Reshaping a helical minibinder against the toxin RelE

The surface this binder covers is a face of RelE, an addiction module toxin from Verrucomicrobiota, formed by helices, the neighbouring strands and a few loops. Hydrophobic side chains lie among small polar ones, with charged residues nearby. The binder has 71 residues and lays its first helix across this face, while its second helix reaches the target's C-terminal tail. All structures and outcomes here are computed, and none has been measured in an experiment.

Target sequence: MKKPVEIILSTIHVGNVRRVVTLGIDDQDLAKKFLTKLGKDDGRKLQQLTARISRVADHHTYEHETIFNHVGDGLYEFKRPGIRLYAFYDSLGNDHHLILCTSGGTKNNKKEQNADITKAKQLKDRYFKAKADNPDHIVIEEDTP

Starting binder sequence: MTAEEMDELTYWVYVKILFLLSKIAFIIEQAKKRGEKLSEEDKKEIEELLSKIKRLLDDYKKEFEEFAKEQ

Predicted complex (target, then binder):
Amino acid sequence: MKKPVEIILSTIHVGNVRRVVTLGIDDQDLAKKFLTKLGKDDGRKLQQLTARISRVADHHTYEHETIFNHVGDGLYEFKRPGIRLYAFYDSLGNDHHLILCTSGGTKNNKKEQNADITKAKQLKDRYFKAKADNPDHIVIEEDTP
Amino acid sequence: MTAEEMDELTYWVYVKILFLLSKIAFIIEQAKKRGEKLSEEDKKEIEELLSKIKRLLDDYKKEFEEFAKEQ
Repeated sequence: MKKPVEIILSTIHVGNVRRVVTLGIDDQDLAKKFLTKLGKDDGRKLQQLTARISRVADHHTYEHETIFNHVGDGLYEFKRPGIRLYAFYDSLGNDHHLILCTSGGTKNNKKEQNADITKAKQLKDRYFKAKADNPDHIVIEEDTP
Repeated sequence: MTAEEMDELTYWVYVKILFLLSKIAFIIEQAKKRGEKLSEEDKKEIEELLSKIKRLLDDYKKEFEEFAKEQ
């Protein structure tokens, strides 16, 4: 490999309990692209999704499963009708409670949802591989556009 | 910067500002639920969040000005 995998975590919310970031791998940040497009296409759904994300990030107690559900192998989802945002937990340096958003989907049938989940698990696995290989190269960005 | 890239930046800034405003609204709502005035810590946190919004808009304005020079 001539160039190491580059992980850039873009902060979208600093909650009372957890920091929420989007996962950028080698200049590709699918969750960022998903949220950006959702804001353009359906700002009301984005607003509703942000409320769920903030609720999970601001409270120690686990909310009802309808807002942040485990979907297998350490992968979770924030959901609203017609949209899913996949994420997982980690700790990195002084950030003991991170939520890392991998990707989003709008599919409603089971086959397409399973494909979206498989992709999100692959992004999670790439993150942990990169972290194990070189944790000092993971960058958390705060408020830069 | 292409027009498509500028459009994407605009909506990304919108996403970030939406989260910051939601946090401000949450702080105010929690004080209301407790029947309390905003504490000094609440006020300081809100001022910091507002400062973050201002920086995002200032940075966005600079990006737009560079884009506009190319139009």

Each variant carries one or more replacements in the binder and is compared with the parent, the best design up to that point.

The first variant is D7E+Y11H, both in helix 1. Binder Asp7 forms a salt bridge with target Lys40, and Tyr11 rests on target Thr36, Gly39 and Lys40. The pair is expected to reduce affinity. Glu7 keeps the salt bridge, while His11 retains Thr36 and Lys40 but misses Gly39. The more polar histidine may suit this patch poorly, although the two replacements are not tested separately.

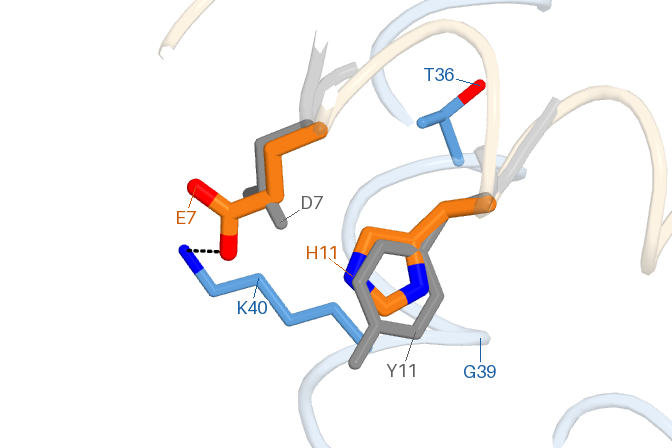
D7E+Y11H beside target Thr36, Gly39 and Lys40, with old side chains in gray, new ones in orange and target residues in blue. Only one of the repeated predictions is pictured each time, with dashes for its possible hydrogen bonds; the description keeps to bonds found in a majority of the models.

D7E+F19T combines the same replacement at the Lys40 salt bridge with one in the middle of helix 1, where binder Phe19 contacts target Ile12, His13, Thr50 and Ile53. Computed binding goes up sharply, and this variant becomes the parent. Glu7 now lies against Lys40 as well as pairing with its charge. Thr19 touches target Ile12, His13 and Ser54, and binder Trp12 gains target Ser10, Thr22 and Thr36. Removing a bulky ring plausibly lets the helix settle more closely, but the gain belongs to the pair.

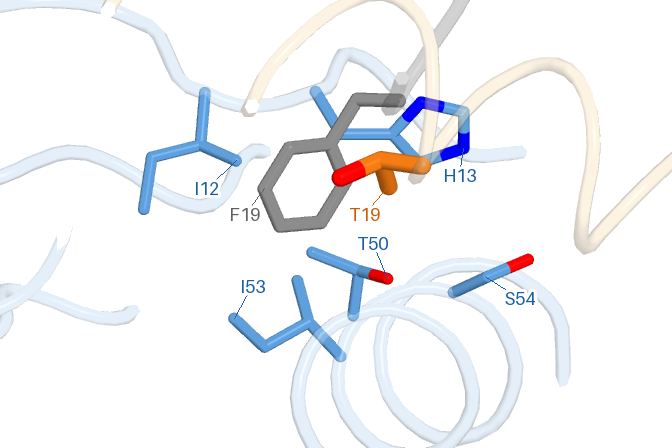
F19T among target Ile12, His13, Thr50, Ile53 and Ser54.

In E8Q+S22Q, the helix 1 residues replaced are Glu8, which leans on target Thr36, and Ser22, which sits against target Ala51. A large reduction in affinity is expected. Gln8 only grazes Thr36. Gln22 hydrogen-bonds to target Thr50 and the backbone of Gln47 and Ala51, while binder Thr19 loses its packing against target Ile12 and Ser54. A long side chain at position 22 may disturb the fit by more than its hydrogen bonds repay.

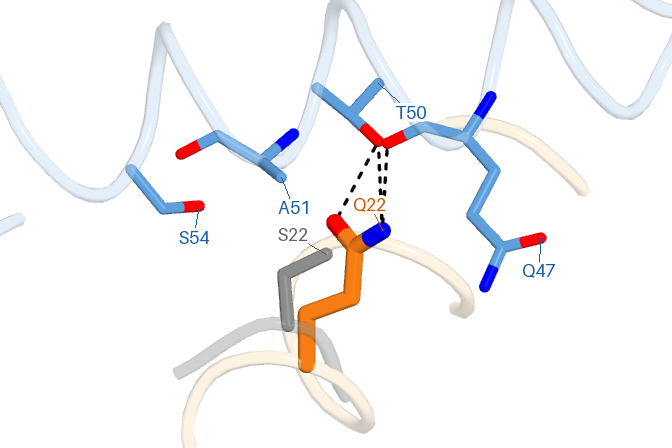
S22Q with target Gln47, Thr50, Ala51 and Ser54.

Y11L+L20N replaces the tyrosine over target Thr36, Gly39 and Lys40, along with a helix 1 leucine that just brushes target His13. Computed binding goes down. Leu11 misses Gly39, Asn20 still hardly reaches His13, and binder Phe26 loses target His59. Binder Glu45 also comes close to target Asp58, a like charge. Asparagine is a poor helix former, which could contribute, but this variant alone cannot assign the loss.

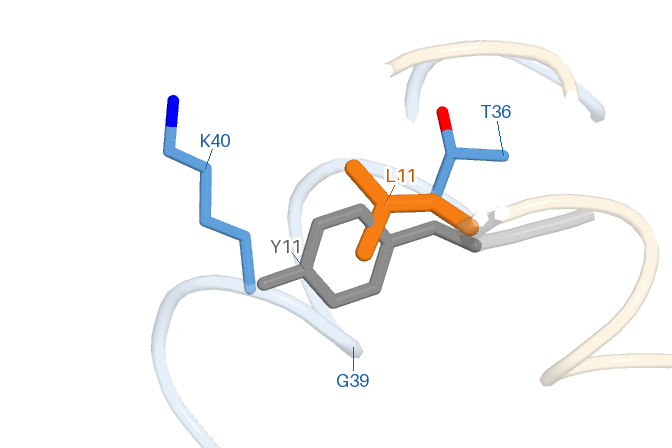
Y11L next to target Thr36, Gly39 and Lys40.

E8H changes only the binder glutamate that lies against target Thr36. Expected affinity stays about the same, so the parent is kept. His8 preserves the contact and adds a hydrogen bond to Thr36, perhaps one that water could supply equally well.

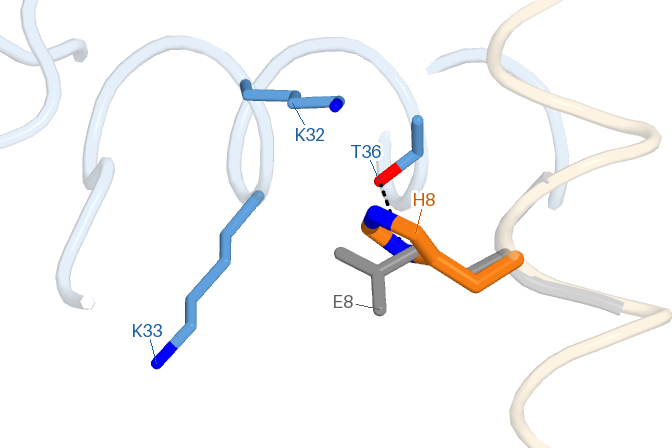
E8H near target Lys32, Lys33 and Thr36.

L9M+Y14F alters two helix 1 residues: Leu9, which meets target Pro145, and Tyr14, which covers target Gly39 and Leu46. Computed binding holds steady. Met9 and Phe14 keep the same partners, suggesting that hydrophobic contact is what these positions supply and that the tyrosine hydroxyl adds little.

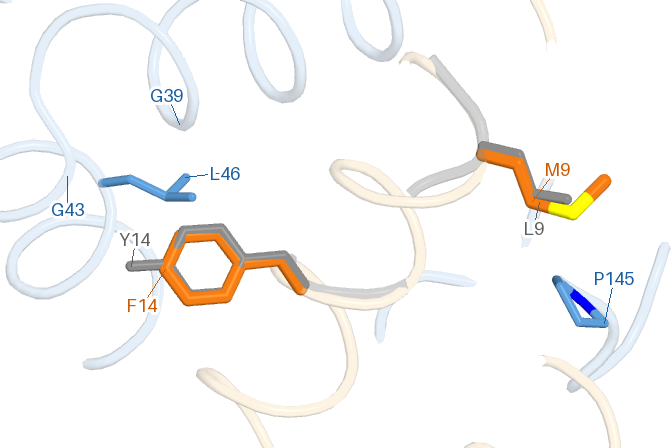
L9M+Y14F with target Gly39, Gly43, Leu46 and Pro145.

V15M lengthens the binder valine that nestles against target Leu35 and Leu46. This single replacement is expected to reduce affinity greatly. Met15 keeps both leucines and reaches target Ile12, but its neighbours give ground: binder Tyr14 loses target Gly39, Leu18 loses target Leu46, and Thr19 loses target Ile12. The site probably has room for little more than valine, so a longer chain displaces the helix around it.

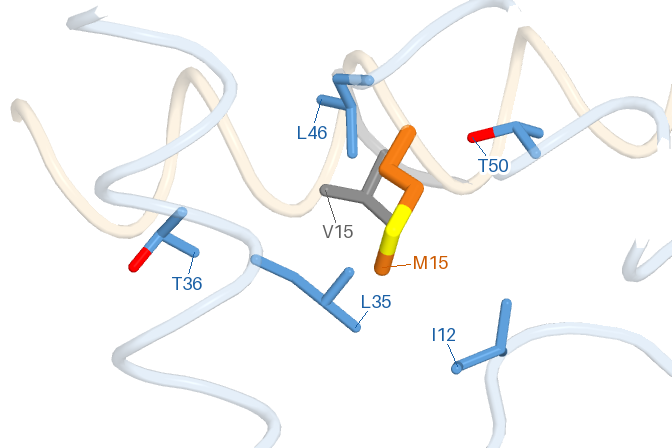
V15M among target Ile12, Leu35, Thr36, Leu46 and Thr50.

L49A shortens a helix 2 leucine that has no lasting contact with the target. Computed binding goes up, and the variant becomes the parent, carrying D7E+F19T+L49A. Ala49 makes no steady contact either. However, binder Thr19 trades target Ile12 for Thr50, Leu20 settles on target His13, and Lys52 hydrogen-bonds to the backbone of target Val14. The effect seems indirect, perhaps through a change in how the binder's helices sit together.

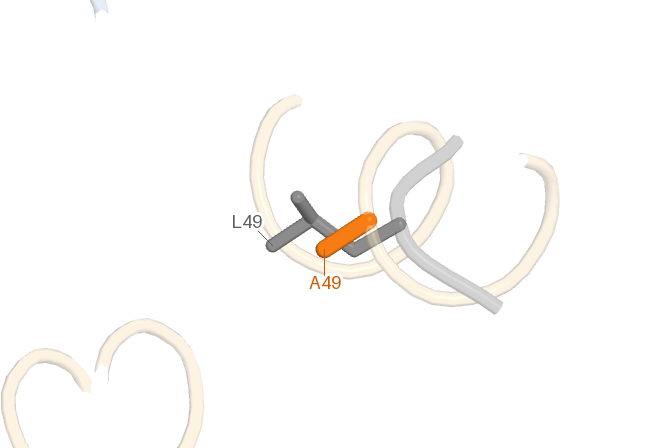
L49A, with no target residue near enough to be drawn.

Y11L now appears alone, removing the binder ring that rests on target Thr36, Gly39 and Lys40. No real change in affinity is expected. Leu11 misses Gly39, and binder Glu7 loses its packing against Lys40, yet leucine seems an adequate cover for this patch. That points toward L20N as the cause of the earlier loss with Y11L+L20N, though the parent has since changed.

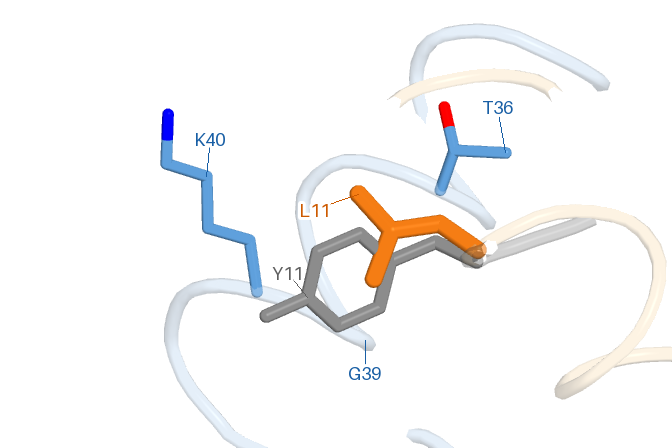
Y11L against target Thr36, Gly39 and Lys40.

E63K reverses the charge of a helix 2 residue with no stable partner on the target. Computed binding is essentially unchanged. Lys63 finds no partner either, so the charge here probably matters little to the interface.

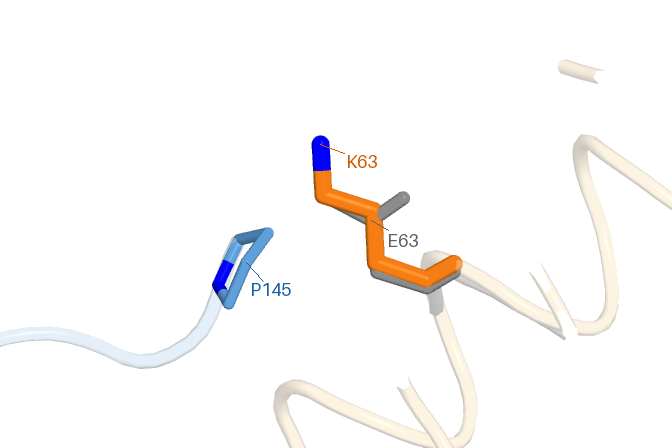
E63K with target Pro145.

K16L replaces a helix 1 lysine that, in this parent, only skims target Thr11, Ile12 and Glu142. The expected affinity is similar to the parent's. Leu16 lies against target Ile12, Asp143 and Thr144, and binder Thr19 regains Ile12. Meanwhile binder Leu20 loses target His13, and Lys52 loses its bond to target Val14, so gains and losses may cancel.

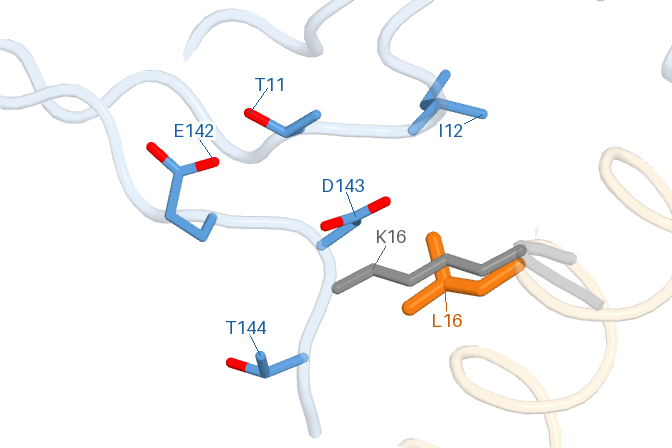
K16L with target Thr11, Ile12, Glu142, Asp143 and Thr144.

Y11L+E45Q changes the tyrosine on target Thr36, Gly39 and Lys40, together with helix 2 Glu45, which hydrogen-bonds to target Asn16. Computed binding stays level. Leu11 reaches all of the tyrosine's partners this time, and Gln45 keeps the hydrogen bond, so both appear to be workable substitutes.

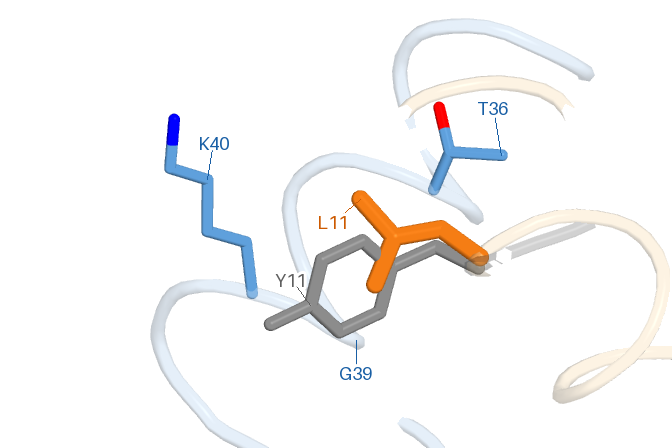
Y11L over target Thr36, Gly39 and Lys40.

E45Q by itself removes the charge from the binder glutamate bonded to target Asn16. It is expected to leave affinity much as it was. Gln45 makes the same bond, which implies that a neutral polar group serves as well as a carboxylate.

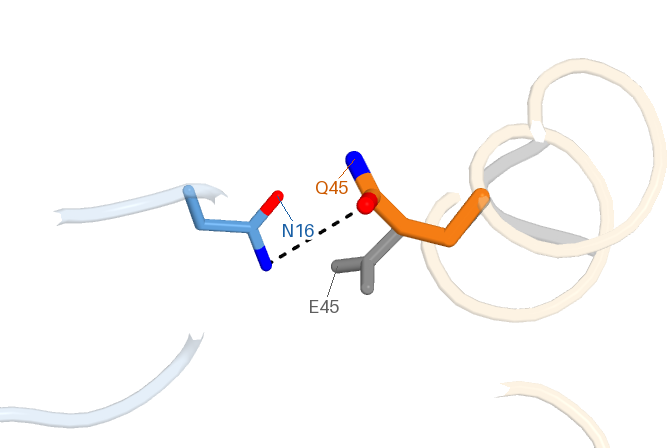
E45Q beside target Asn16.

Y11L+R55K pairs the replacement over target Thr36, Gly39 and Lys40 with one at helix 2 Arg55, which has no persistent target contact. Computed binding again moves little. Leu11 keeps the tyrosine's partners, and Lys55 only brushes target Thr144. Binder Glu8 gains a hydrogen bond to Thr36 while Glu7 loses its packing on Lys40, apparently minor adjustments.

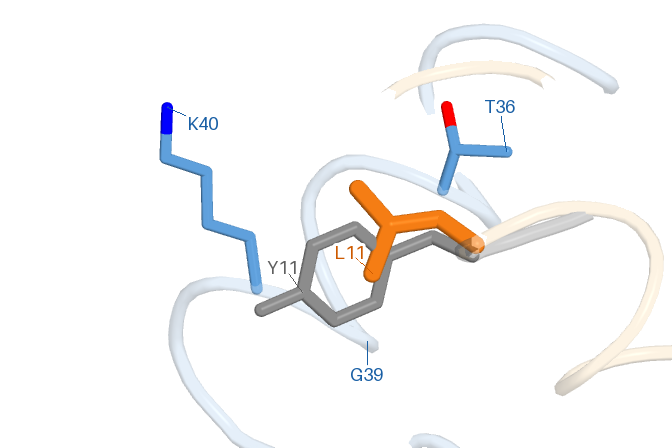
Y11L facing target Thr36, Gly39 and Lys40.

V15L+K23F involves binder Val15, on target Leu35 and Leu46, and binder Lys23, which hydrogen-bonds to target Asn16 and forms a salt bridge with target Asp58. The combination is expected to reduce affinity. Leu15 reaches target Ile12 while binder Tyr14 loses target Gly39, as happened with methionine. Phe23 lies against Asn16 and Asp58 and makes a backbone hydrogen bond with target Ser54, but the lysine's polar contacts are gone. Crowding at position 15 and a nonpolar ring beside a carboxylate could each be costly.

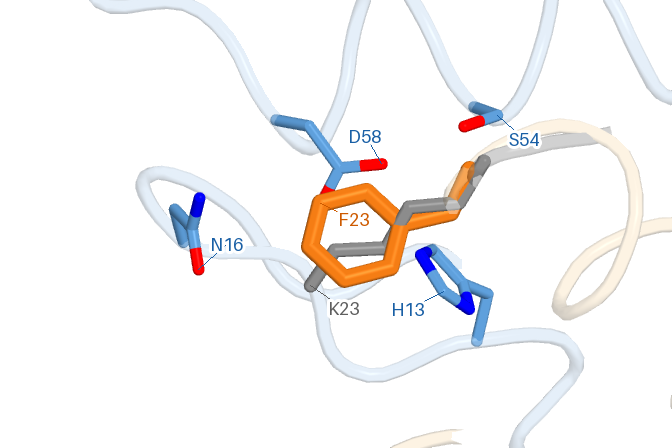
K23F with target His13, Asn16, Ser54 and Asp58.

K23Q puts a neutral polar side chain in place of the binder lysine that engages target Asn16 and Asp58. Computed binding remains about equal to the parent's. Gln23 contacts target His13 and Asp58 and makes a backbone hydrogen bond with Ser54, while binder Glu45 ends up near the like-charged Asp58. The salt bridge thus seems dispensable, and its loss alone probably does not explain the result for V15L+K23F.

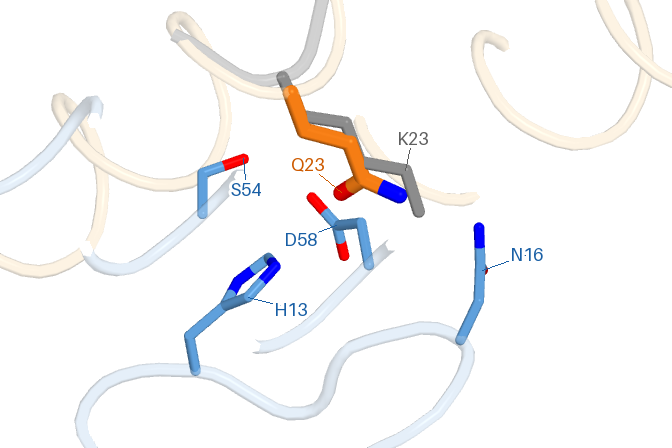
K23Q with target His13, Asn16, Ser54 and Asp58.

F26I+E45V replaces helix 1 Phe26, which lies on target Arg55 and His59, and Glu45, the binder's helix 2 link to target Asn16. Computed binding goes down. Ile26 keeps only Arg55, and Val45 has no steady contact. Binder Leu20 also loses target His13, and Lys52 its bond to target Val14. The lost aromatic contact, the lost hydrogen bond or both may be responsible.

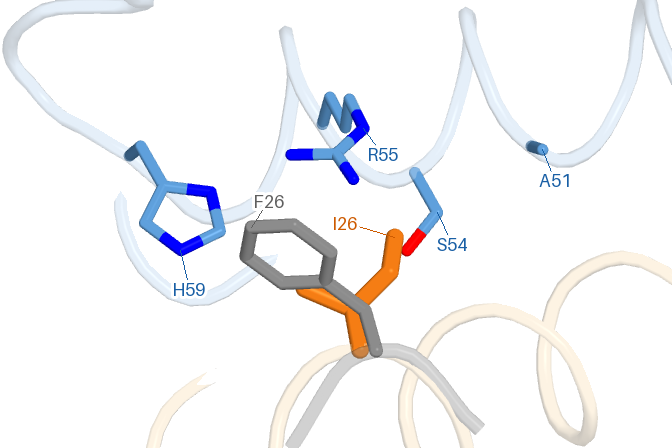
F26I near target Ala51, Ser54, Arg55 and His59.

K16R+T19V changes binder Lys16, lightly touching target Thr11, Ile12 and Glu142, and binder Thr19, seated on target His13, Thr50 and Ser54. Affinity is expected to be about the same. Arg16 hydrogen-bonds to the backbone of target Thr11 and Thr144. Val19 keeps the threonine's partners and adds target Ile53, while binder Leu20 loses His13. Valine and threonine are similar in shape, so size probably matters more than the hydroxyl at position 19.

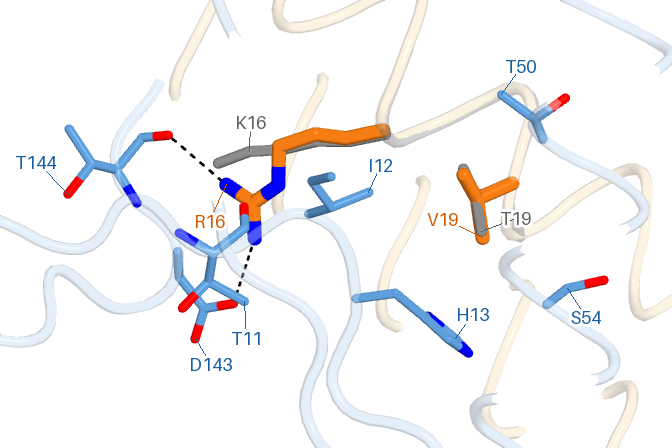
K16R+T19V with target Thr11, Ile12, His13, Thr50, Ser54, Asp143 and Thr144.

The best design overall is D7E+F19T+L49A. Its computed binding is far above that of the starting design, and its interface is predicted with confidence.

Final binder sequence: MTAEEMEELTYWVYVKILTLLSKIAFIIEQAKKRGEKLSEEDKKEIEEALSKIKRLLDDYKKEFEEFAKEQ

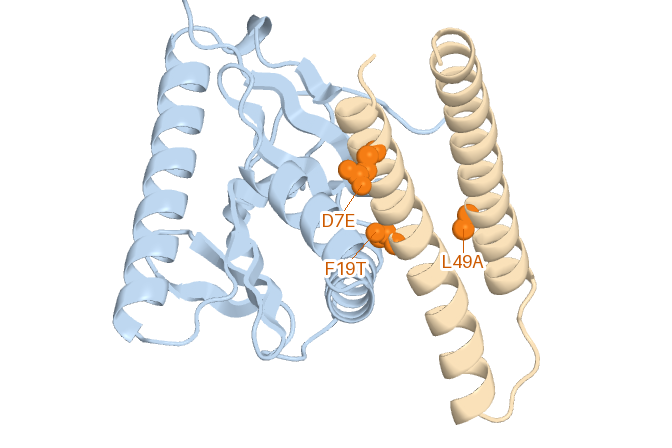
The whole final complex, with the target in pale blue, the binder in pale orange and the side chains that differ from the start as orange spheres.

The predictions favor a binder whose first helix carries most of the interface and fits closely at its centre. There, binder position 15 calls for valine against target Leu35 and Leu46, and position 19 for a small branched residue, threonine or valine, against target His13, Thr50 and Ser54. Larger hydrophobic residues surround them in the model: Trp12 on target Ile12 and its neighbours, Tyr14 or phenylalanine on target Gly39 and Leu46, Leu18 on target Leu46, Gln47 and Thr50, and tyrosine or leucine at position 11.

Around this core, the favored design has Glu7 paired with target Lys40, lysine or glutamine at position 23 near target Asp58, and Phe26 on target Arg55 and His59. In helix 2, the predictions accept glutamate or glutamine at position 45 for the bond to target Asn16, and prefer alanine to leucine at position 49.

The clearest thing to avoid is a longer side chain at binder position 15. Glutamine at 22, histidine at 11, asparagine at 20, phenylalanine at 23, isoleucine at 26 and valine at 45 are also suspect, though each lowers computed binding only as part of a pair. On this surface, the predictions favor preserving the fit of the helix over adding contacts to any one residue.